An antibody Fv against Dictyostelium PSF1

The binder covered a largely helical face of the probable DNA replication complex GINS protein PSF1 (gins1) from Dictyostelium discoideum. This surface combined two helical stretches, the leucine-containing loop between them, and a loop from near the N-terminus.

Target: MFTKTAIELIKELRGTDSIPHYNDTSIKATIDEMIALYEDLIKTITEHKEQKKEPFYLQHAITFHNSINRDKRCILAYLNERLNRIKEYRWSSGQSLLPDQLKERLSQNEIQFFSEYDKILTEYNSKVGLDLTIDPQPPKELYIEVRVIKELGEVVLNSGCTVNLNLNTTHFLKRSDITNLVKNGSLEHII

Starting Fv: VH: QVQLVQSGAEVKKPGASVKVSCKAFGYTFTGYYMHWVRQAPGQGLEWVGWIYPNSGGTKYAQKFQGRVTMTRDTSISTAYMELSRLRSDDTAVYYCARLGDSYRSSGFYFDYWGQGTMVTVSS VL: DIQMTQSPSSVSASVGDRVTIACRASQSISNYLNWYQQRPGKAPQLLIYAASSLESGVPSRFSGSGSGTDFTLTINSLQPEDFATYYCQQYYSTPYTFGGGTKLEIK

A model of the two together, with the target as the first chain:
Amino acid sequence: MFTKTAIELIKELRGTDSIPHYNDTSIKATIDEMIALYEDLIKTITEHKEQKKEPFYLQHAITFHNSINRDKRCILAYLNERLNRIKEYRWSSGQSLLPDQLKERLSQNEIQFFSEYDKILTEYNSKVGLDLTIDPQPPKELYIEVRVIKELGEVVLNSGCTVNLNLNTTHFLKRSDITNLVKNGSLEHII
Amino acid sequence: QVQLVQSGAEVKKPGASVKVSCKAFGYTFTGYYMHWVRQAPGQGLEWVGWIYPNSGGTKYAQKFQGRVTMTRDTSISTAYMELSRLRSDDTAVYYCARLGDSYRSSGFYFDYWGQGTMVTVSS
Amino acid sequence: DIQMTQSPSSVSASVGDRVTIACRASQSISNYLNWYQQRPGKAPQLLIYAASSLESGVPSRFSGSGSGTDFTLTINSLQPEDFATYYCQQYYSTPYTFGGGTKLEIK
Repeated sequence: MFTKTAIELIKELRGTDSIPHYNDTSIKATIDEMIALYEDLIKTITEHKEQKKEPFYLQHAITFHNSINRDKRCILAYLNERLNRIKEYRWSSGQSLLPDQLKERLSQNEIQFFSEYDKILTEYNSKVGLDLTIDPQPPKELYIEVRVIKELGEVVLNSGCTVNLNLNTTHFLKRSDITNLVKNGSLEHII
Repeated sequence: QVQLVQSGAEVKKPGASVKVSCKAFGYTFTGYYMHWVRQAPGQGLEWVGWIYPNSGGTKYAQKFQGRVTMTRDTSISTAYMELSRLRSDDTAVYYCARLGDSYRSSGFYFDYWGQGTMVTVSS
Repeated sequence: DIQMTQSPSSVSASVGDRVTIACRASQSISNYLNWYQQRPGKAPQLLIYAASSLESGVPSRFSGSGSGTDFTLTINSLQPEDFATYYCQQYYSTPYTFGGGTKLEIK
């Protein structure tokens, strides 16, 4: 049965309110399954084009395609949820250091992500003279999360940065750059 | 509703082994680290090690390395700690404790403890 | 290993008093420090995590402070049920280590 290993990754996260050990083995197994499914899909398509005699061609192709997409979505959901938990830990702990037992659970890339996320927060806190994580709520005045309500496309912000403000996308932007867009209803502040 | 129930008191002679059990109720056993902490009579608390029931992975304090073995049976939600080559200074109450780490609270603490198992080592 | 030094080893106090218990780490542990209360014959119970965060259901007369190497637990307006032994515990690095304990006795 396809996608079993990928589904178990998601179940592992749902079974705890912590950040469990990075499941490198199951991720690799899921990627190997995706590669095998892709090879079977290509073979199925190629044999159909060349010979048009493969019975159940459409069923096979649909099964491979849907299984690949499900594996992909499961891996991306797993990795993204882990990153969200790492970010939330940085906010709730207020600390630039991870305890050893938590650090041992993370992948090398996740440790690097924490380090870069910490640098961003520490640099920002230094500039405003506050530690934003002392009170574990996002700052209300400097950066806010917004949803795009009206299609704006590429917009150049006051800071000189260019962002794509496509309809129904969400962004974490400096409030001073977007105050007029929030006021005119083009962006909605997400609390 | 979360509960950890440990096996009963043990009396052992020096050089013997003891195996203490800890049965978990009311939560997903494989989703939380299980730690072992001991306390000699009239003394403070001492960390022994942990097991992660999902993988069976373990880590032991260096003091106990080579004498302690932690295992689990996920079919009955039970963790075990076996301590070998017992000495009189191993006389203590042995606790199992669930690690209640949460990314939301940044907590990293023992939120539920077993009732303790007294192990007495005497000649 | 990170050594946790706790003082005083015992305290006698009256109901209504303010009591302060100190805990010092042999190296910086950021705020990765817990406080536990242990009543005679019982398992320890969490009071405070992350140096200053009060566990749910713990009376507000308990408070914790400190970061780095020096930490305190404060009990304001001591109650009869507060006499017990108190332990600090670092969770920055394994082996997790506890302070030697502070026995709080009511006069």

Nothing here was measured; all structures and effects on binding were computational predictions. Binder residues carry H: or L: for the heavy or light chain, target residues have no prefix, and numbering is sequential along each chain.

At the outset, CDR-H3 reached from Asp17 across Tyr89 and Ser92 to Arg105, while the light chain lay along Gln95 to Gln101. This design served as the current lead until another replaced it.

1. The first step paired H:Ser102Thr, at a serine hydrogen-bonded to Asp17, with L:Glu55Gln, which lay off the interface. Together they probably made little difference to binding, and neither was kept. Threonine rested against Asp17 and bonded to its backbone, suggesting that either small hydroxyl side chain could serve.

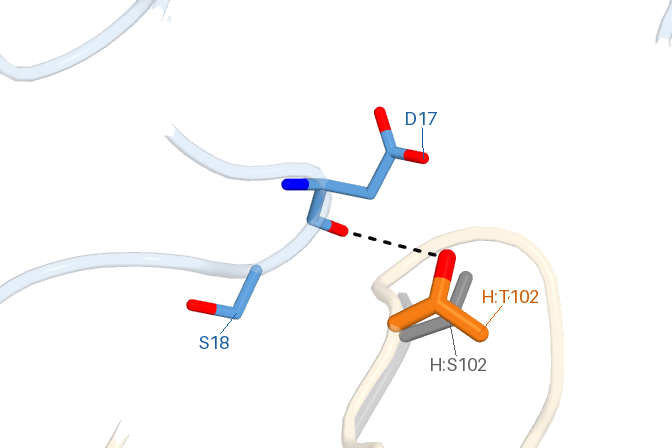
H:Ser102Thr near Asp17 and Ser18, with the old binder overlaid on the new pose, the old side chain gray, the new orange and target residues blue. In every panel, a dashed line is a polar contact in that particular model; the text goes by what most predictions agree on, which may be fewer bonds.

2. H:Phe108Met replaced a CDR-H3 ring lying against Pro99, Gln101 and Leu102. According to the prediction, the binder held the target about as well, and phenylalanine stayed. Methionine only grazed Gln101, Leu102 and Arg105, but new heavy-chain contacts with Gly15 and Thr16 may have compensated.

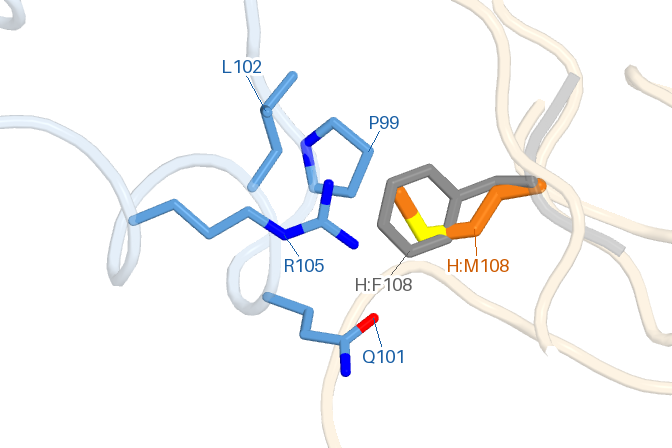
H:Phe108Met beside Pro99, Gln101, Leu102 and Arg105.

3. L:Tyr91His changed a CDR-L3 residue that brushed Pro99, alongside the noncontacting L:Glu55Gln. Once both were made, the modelled interaction was essentially preserved, and the current lead stood. Histidine was just as marginal against Pro99, so this position seemed to contribute little directly.

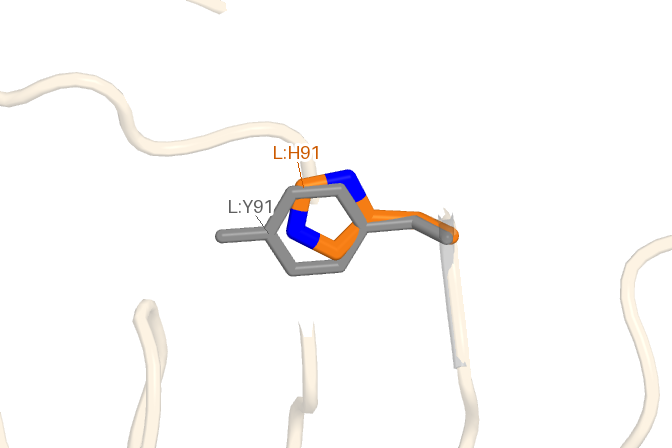
L:Tyr91His in overlay, with no target residue close enough to draw.

4. H:Tyr109Pro in CDR-H3 came with L:Glu55Gln; neither original residue touched the target consistently. With these swaps, binding was expected to be far poorer, and both were dropped. The Fv could no longer be placed reliably. Since L:Glu55Gln had been tolerated twice, proline was the likelier cause, perhaps by restricting the backbone or removing a ring that supported the loop.

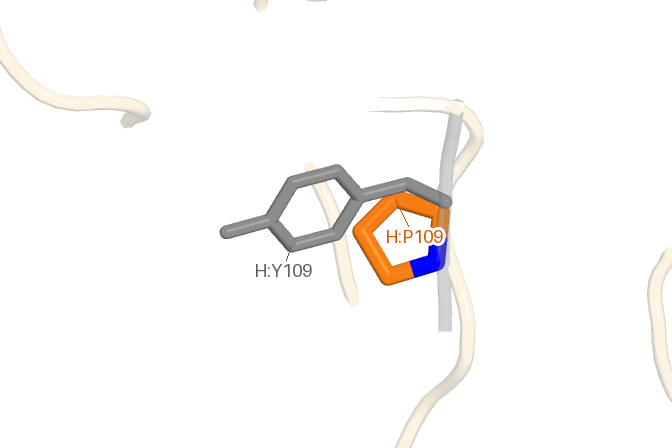
H:Tyr109Pro in overlay, with no target residue within drawing range.

5. H:Ser105Asn and L:Ser30Gly altered serines that skimmed Ser92 and Gln95, respectively. The pair probably improved binding, by the prediction, and became the current lead. Both new residues remained peripheral, so their own contacts did not explain the gain. Elsewhere, H:Leu99 met Gln101 and the L:Thr94 backbone bonded to Asp100, possibly reflecting a small resettling of the loops.

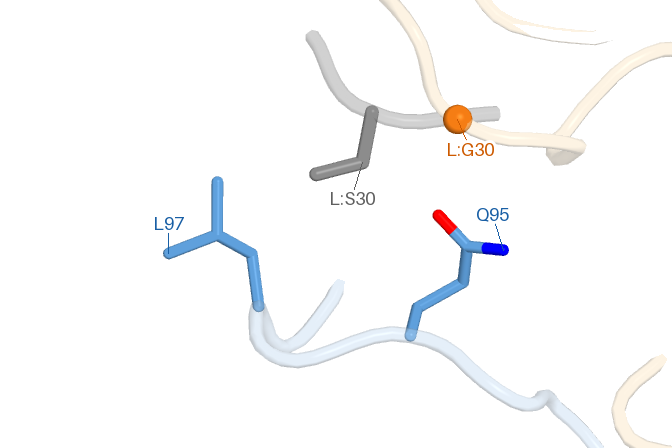
L:Ser30Gly near Gln95 and Leu97.

6. H:Ser106Ala removed the hydroxyl from a residue tucked against Tyr89, Ser92 and Ser93. The prediction had the binder gripping about equally well, so serine was retained. Alanine kept the same neighbours, which suggested that a compact fit mattered more than the hydroxyl.

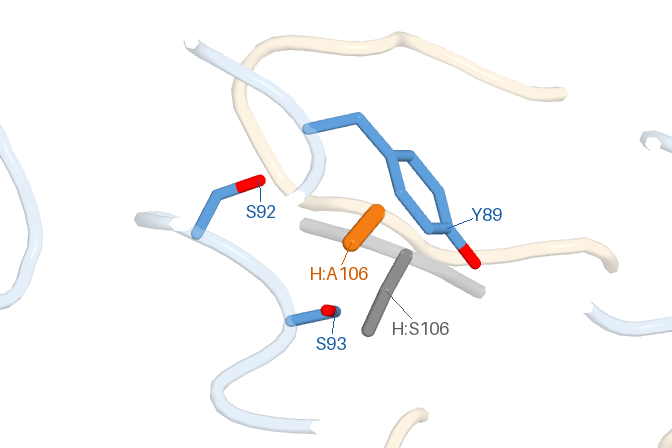
H:Ser106Ala with Tyr89, Ser92 and Ser93.

7. L:Thr94Tyr enlarged a CDR-L3 residue that bonded to Asp100 through both backbone and side chain. After the swap, the computed interaction remained much like that of the current lead, which stayed. Tyrosine kept the backbone bond and added hydrogen bonds to Gln101 and Glu104. The salt bridge from H:Lys59 to Glu104 disappeared, however, perhaps cancelling the benefit.

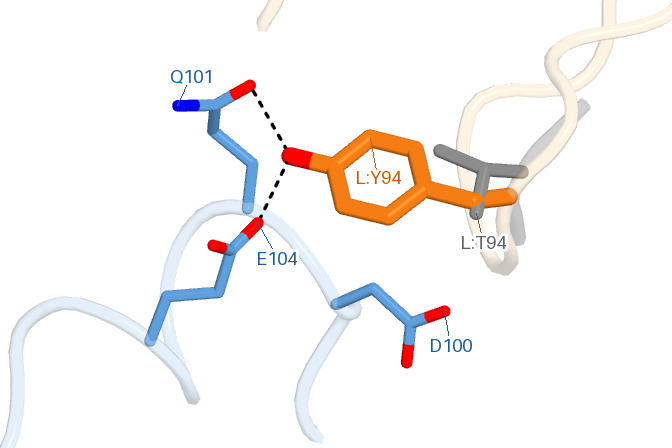
L:Thr94Tyr with Asp100, Gln101 and Glu104.

8. H:Asn105Glu and the reversion L:Gly30Ser revisited the glancing contacts with Ser92 and Gln95, accompanied by L:Glu55Gln outside the interface. With all three, binding was predicted to be poorer, and none was kept. The H:Glu105 backbone bonded to Ser92 and L:Ser30 bonded to Gln95, but H:Ser106 came away from Tyr89 and Ser92. The added hydrogen bonds may not have repaid that lost packing.

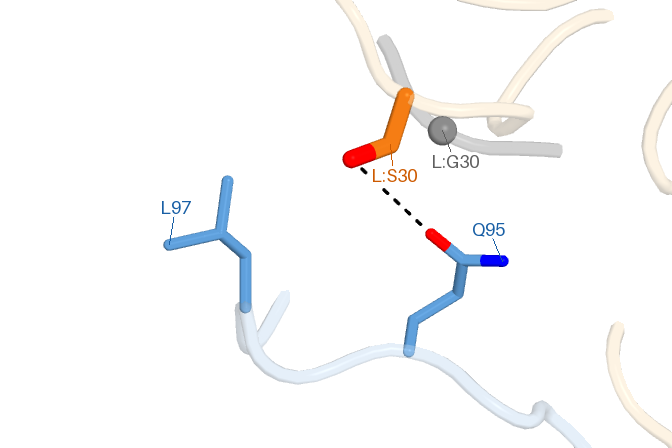
L:Gly30Ser near Gln95 and Leu97.

9. H:Leu99Gln replaced a leucine resting on Gln101, and L:Thr94Tyr again replaced the threonine bonded to Asp100. This combination probably improved binding in the model, and it became the current lead. H:Gln99 hydrogen-bonded to Gln101, while L:Tyr94 lay across Asp100, Gln101 and Glu104, this time with the H:Lys59 bridge intact. Because tyrosine alone had been neutral, glutamine appeared to make the difference, alone or in concert with it, plausibly by giving the target's amide a polar partner.

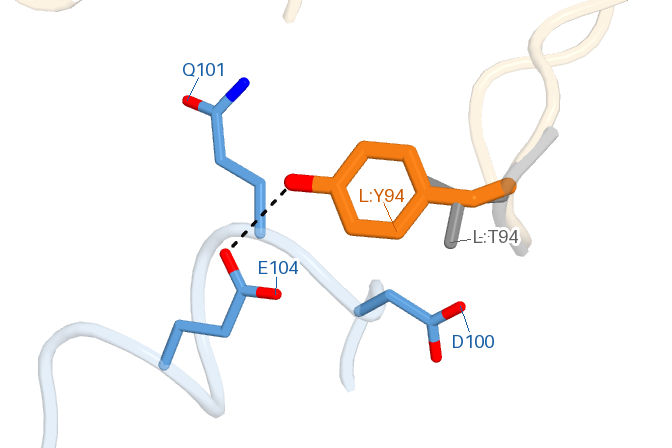
L:Thr94Tyr beside Asp100, Gln101 and Glu104.

10. H:Ser102Thr, L:Asn31Tyr and L:Tyr96Asn changed residues that hydrogen-bonded to Asp17, the Ser93 backbone and Gln101, respectively. According to the prediction, they left the binder worse at holding the target, and they were discarded. Those bonds vanished, as did the H:Arg104 salt bridge to Asp17, although L:Tyr31 still engaged Gln95. Lost polar contacts were a plausible cause, but no single swap could be blamed.

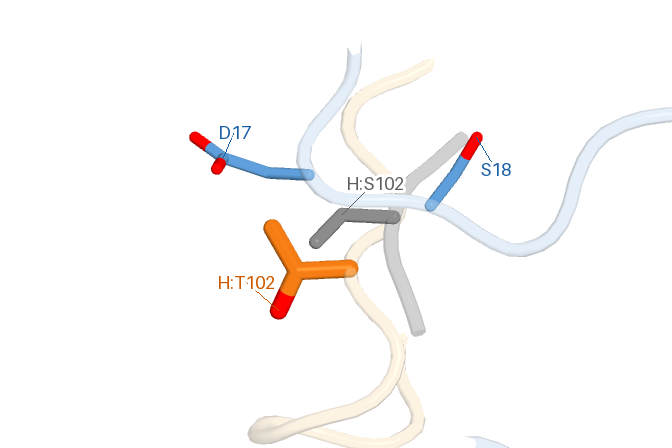
H:Ser102Thr beside Asp17 and Ser18.

11. This step combined H:Tyr103Trp, H:Arg104Leu, L:Ser93Lys and L:Tyr94His. H:Tyr103 had spanned Asp17 to Ile19, Arg85 and Glu88, and H:Arg104 had paired with Asp17; both light-chain residues had bonded to Asp100, the tyrosine also to Glu104. Once the swaps were in, the predicted interaction was roughly unchanged, and none carried forward. Tryptophan reached Tyr89 and Leu102, leucine leaned on Glu88 and Ser92, and lysine formed a salt bridge with Asp100. Lost bonds to Asp17 and Glu104, and the lysine's proximity to Lys103, may have offset these gains.

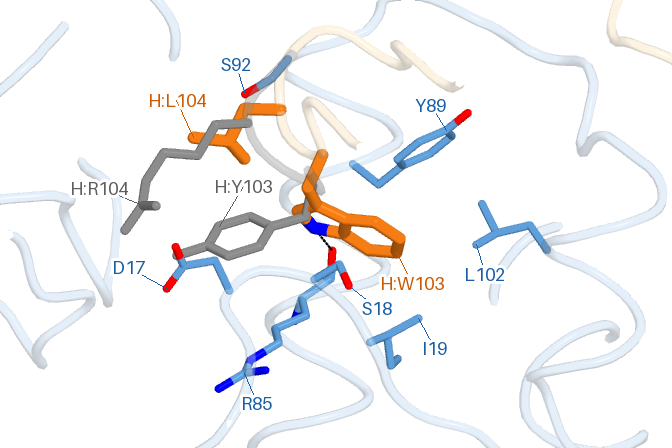
H:Tyr103Trp and H:Arg104Leu in overlay among Asp17, Ser18, Ile19, Arg85, Tyr89, Ser92 and Leu102.

12. H:Arg104Lys and L:Tyr96Trp altered the salt bridge to Asp17 and a hydrogen bond to Gln101, together with H:Gly100Val, H:Tyr112Ser and L:Ser53Tyr at positions lacking stable contacts. The set probably improved predicted binding slightly, and all five entered the current lead. Tryptophan lay against Gln101, lysine merely brushed Asp17, Glu88 and Ser92, and the other three stayed off the target. The contacts offered no clear explanation for the small gain.

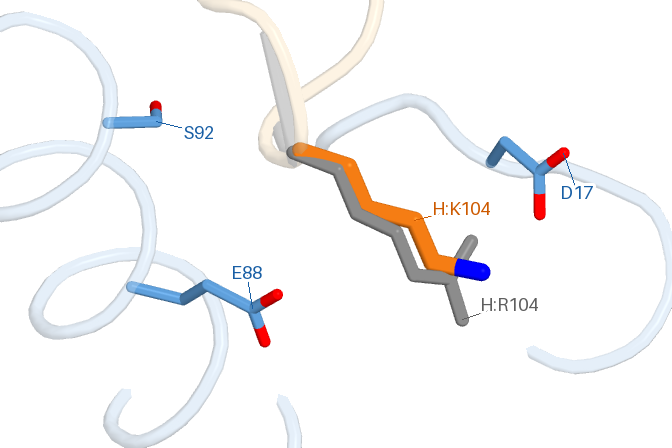
H:Arg104Lys near Asp17, Glu88 and Ser92.

13. H:Lys59Pro removed the CDR-H2 lysine that paired with Glu104. By the prediction, the binder's hold was hardly better or worse, and lysine remained. Proline made no lasting contact, while H:Tyr33 and H:Tyr52 picked up His21. Either the salt bridge was worth little, or these contacts made up for it.

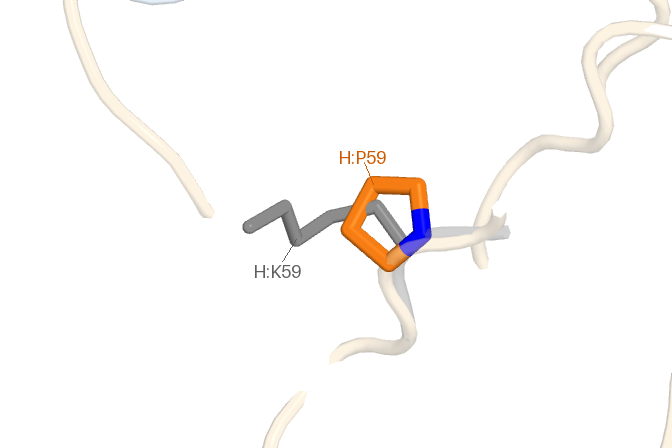
H:Lys59Pro in overlay, with no target residue near enough to show.

14. H:Tyr33Gln, H:Asp101Arg and L:Tyr92Ile came together. Both heavy-chain residues had engaged Arg105, the aspartate through a salt bridge, and L:Tyr92 had covered Leu97, Leu98 and Pro99. With these swaps, binding was expected to be far poorer, and the current lead was kept. The Fv shifted: neither new heavy-chain residue held Arg105, isoleucine covered only Leu97 of that stretch, and H:Ser102 and H:Tyr103 lost their bonds to Asp17. Charge reversal opposite Arg105 was a likely contributor, though it could not be separated from the loss of two aromatic rings.

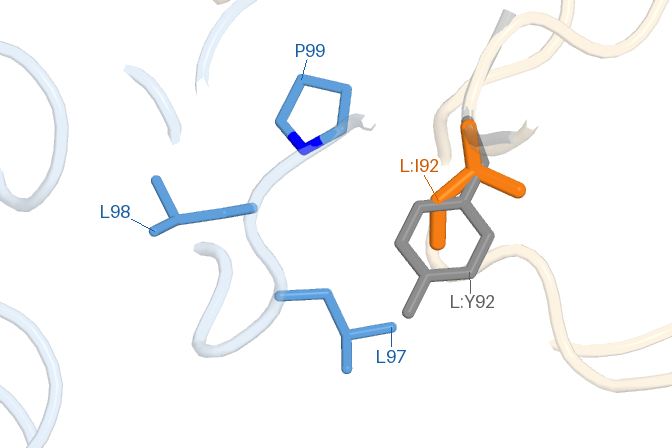
L:Tyr92Ile in overlay beside Leu97, Leu98 and Pro99.

The best design came from step 12 and was predicted to bind far better than the starting Fv. It carried H:Ser105Asn and L:Ser30Gly, then H:Leu99Gln and L:Thr94Tyr, and finally H:Gly100Val, H:Arg104Lys, H:Tyr112Ser, L:Ser53Tyr and L:Tyr96Trp.

Final Fv: VH: QVQLVQSGAEVKKPGASVKVSCKAFGYTFTGYYMHWVRQAPGQGLEWVGWIYPNSGGTKYAQKFQGRVTMTRDTSISTAYMELSRLRSDDTAVYYCARQVDSYKNSGFYFDSWGQGTMVTVSS VL: DIQMTQSPSSVSASVGDRVTIACRASQSIGNYLNWYQQRPGKAPQLLIYAASYLESGVPSRFSGSGSGTDFTLTINSLQPEDFATYYCQQYYSYPWTFGGGTKLEIK

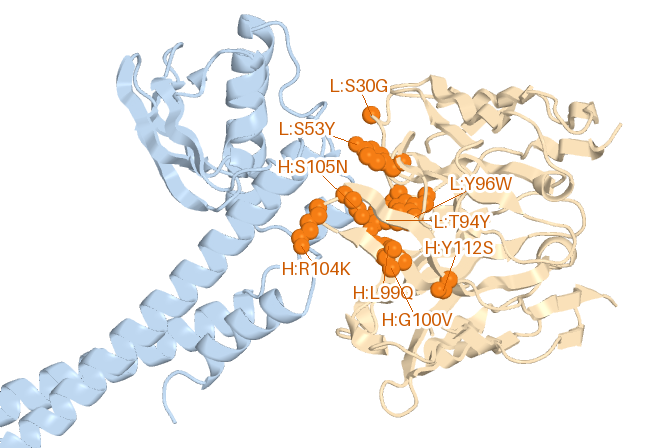
The final complex, with the target pale blue, the binder pale orange and side chains differing from the start as orange spheres.

The predictions favored a binder that laid aromatic rings along this face and gave its polar residues matching partners. In the confidently modelled final interface, H:Tyr103 joined the Asp17 loop to the Arg85 helix, H:Phe108 covered Tyr89, Pro99 and Leu102, and L:Tyr32 and L:Tyr92 enclosed Leu97 and Pro99. H:Asp101 and H:Tyr33 held Arg105. Around Gln101, the preferred combination was an amide at H:99 with aromatics at L:94 and L:96.

Small side chains suited H:102 and H:106, and asparagine at H:105 with glycine at L:30 was favored as a pair. Methionine was tolerated at H:108, and the salt bridges from H:59 and H:104 appeared replaceable. The changes to avoid, each seen only alongside other swaps, were proline at H:109, glutamate at H:105, a positive charge at H:101, and loss of the rings at H:33, L:92 or L:96.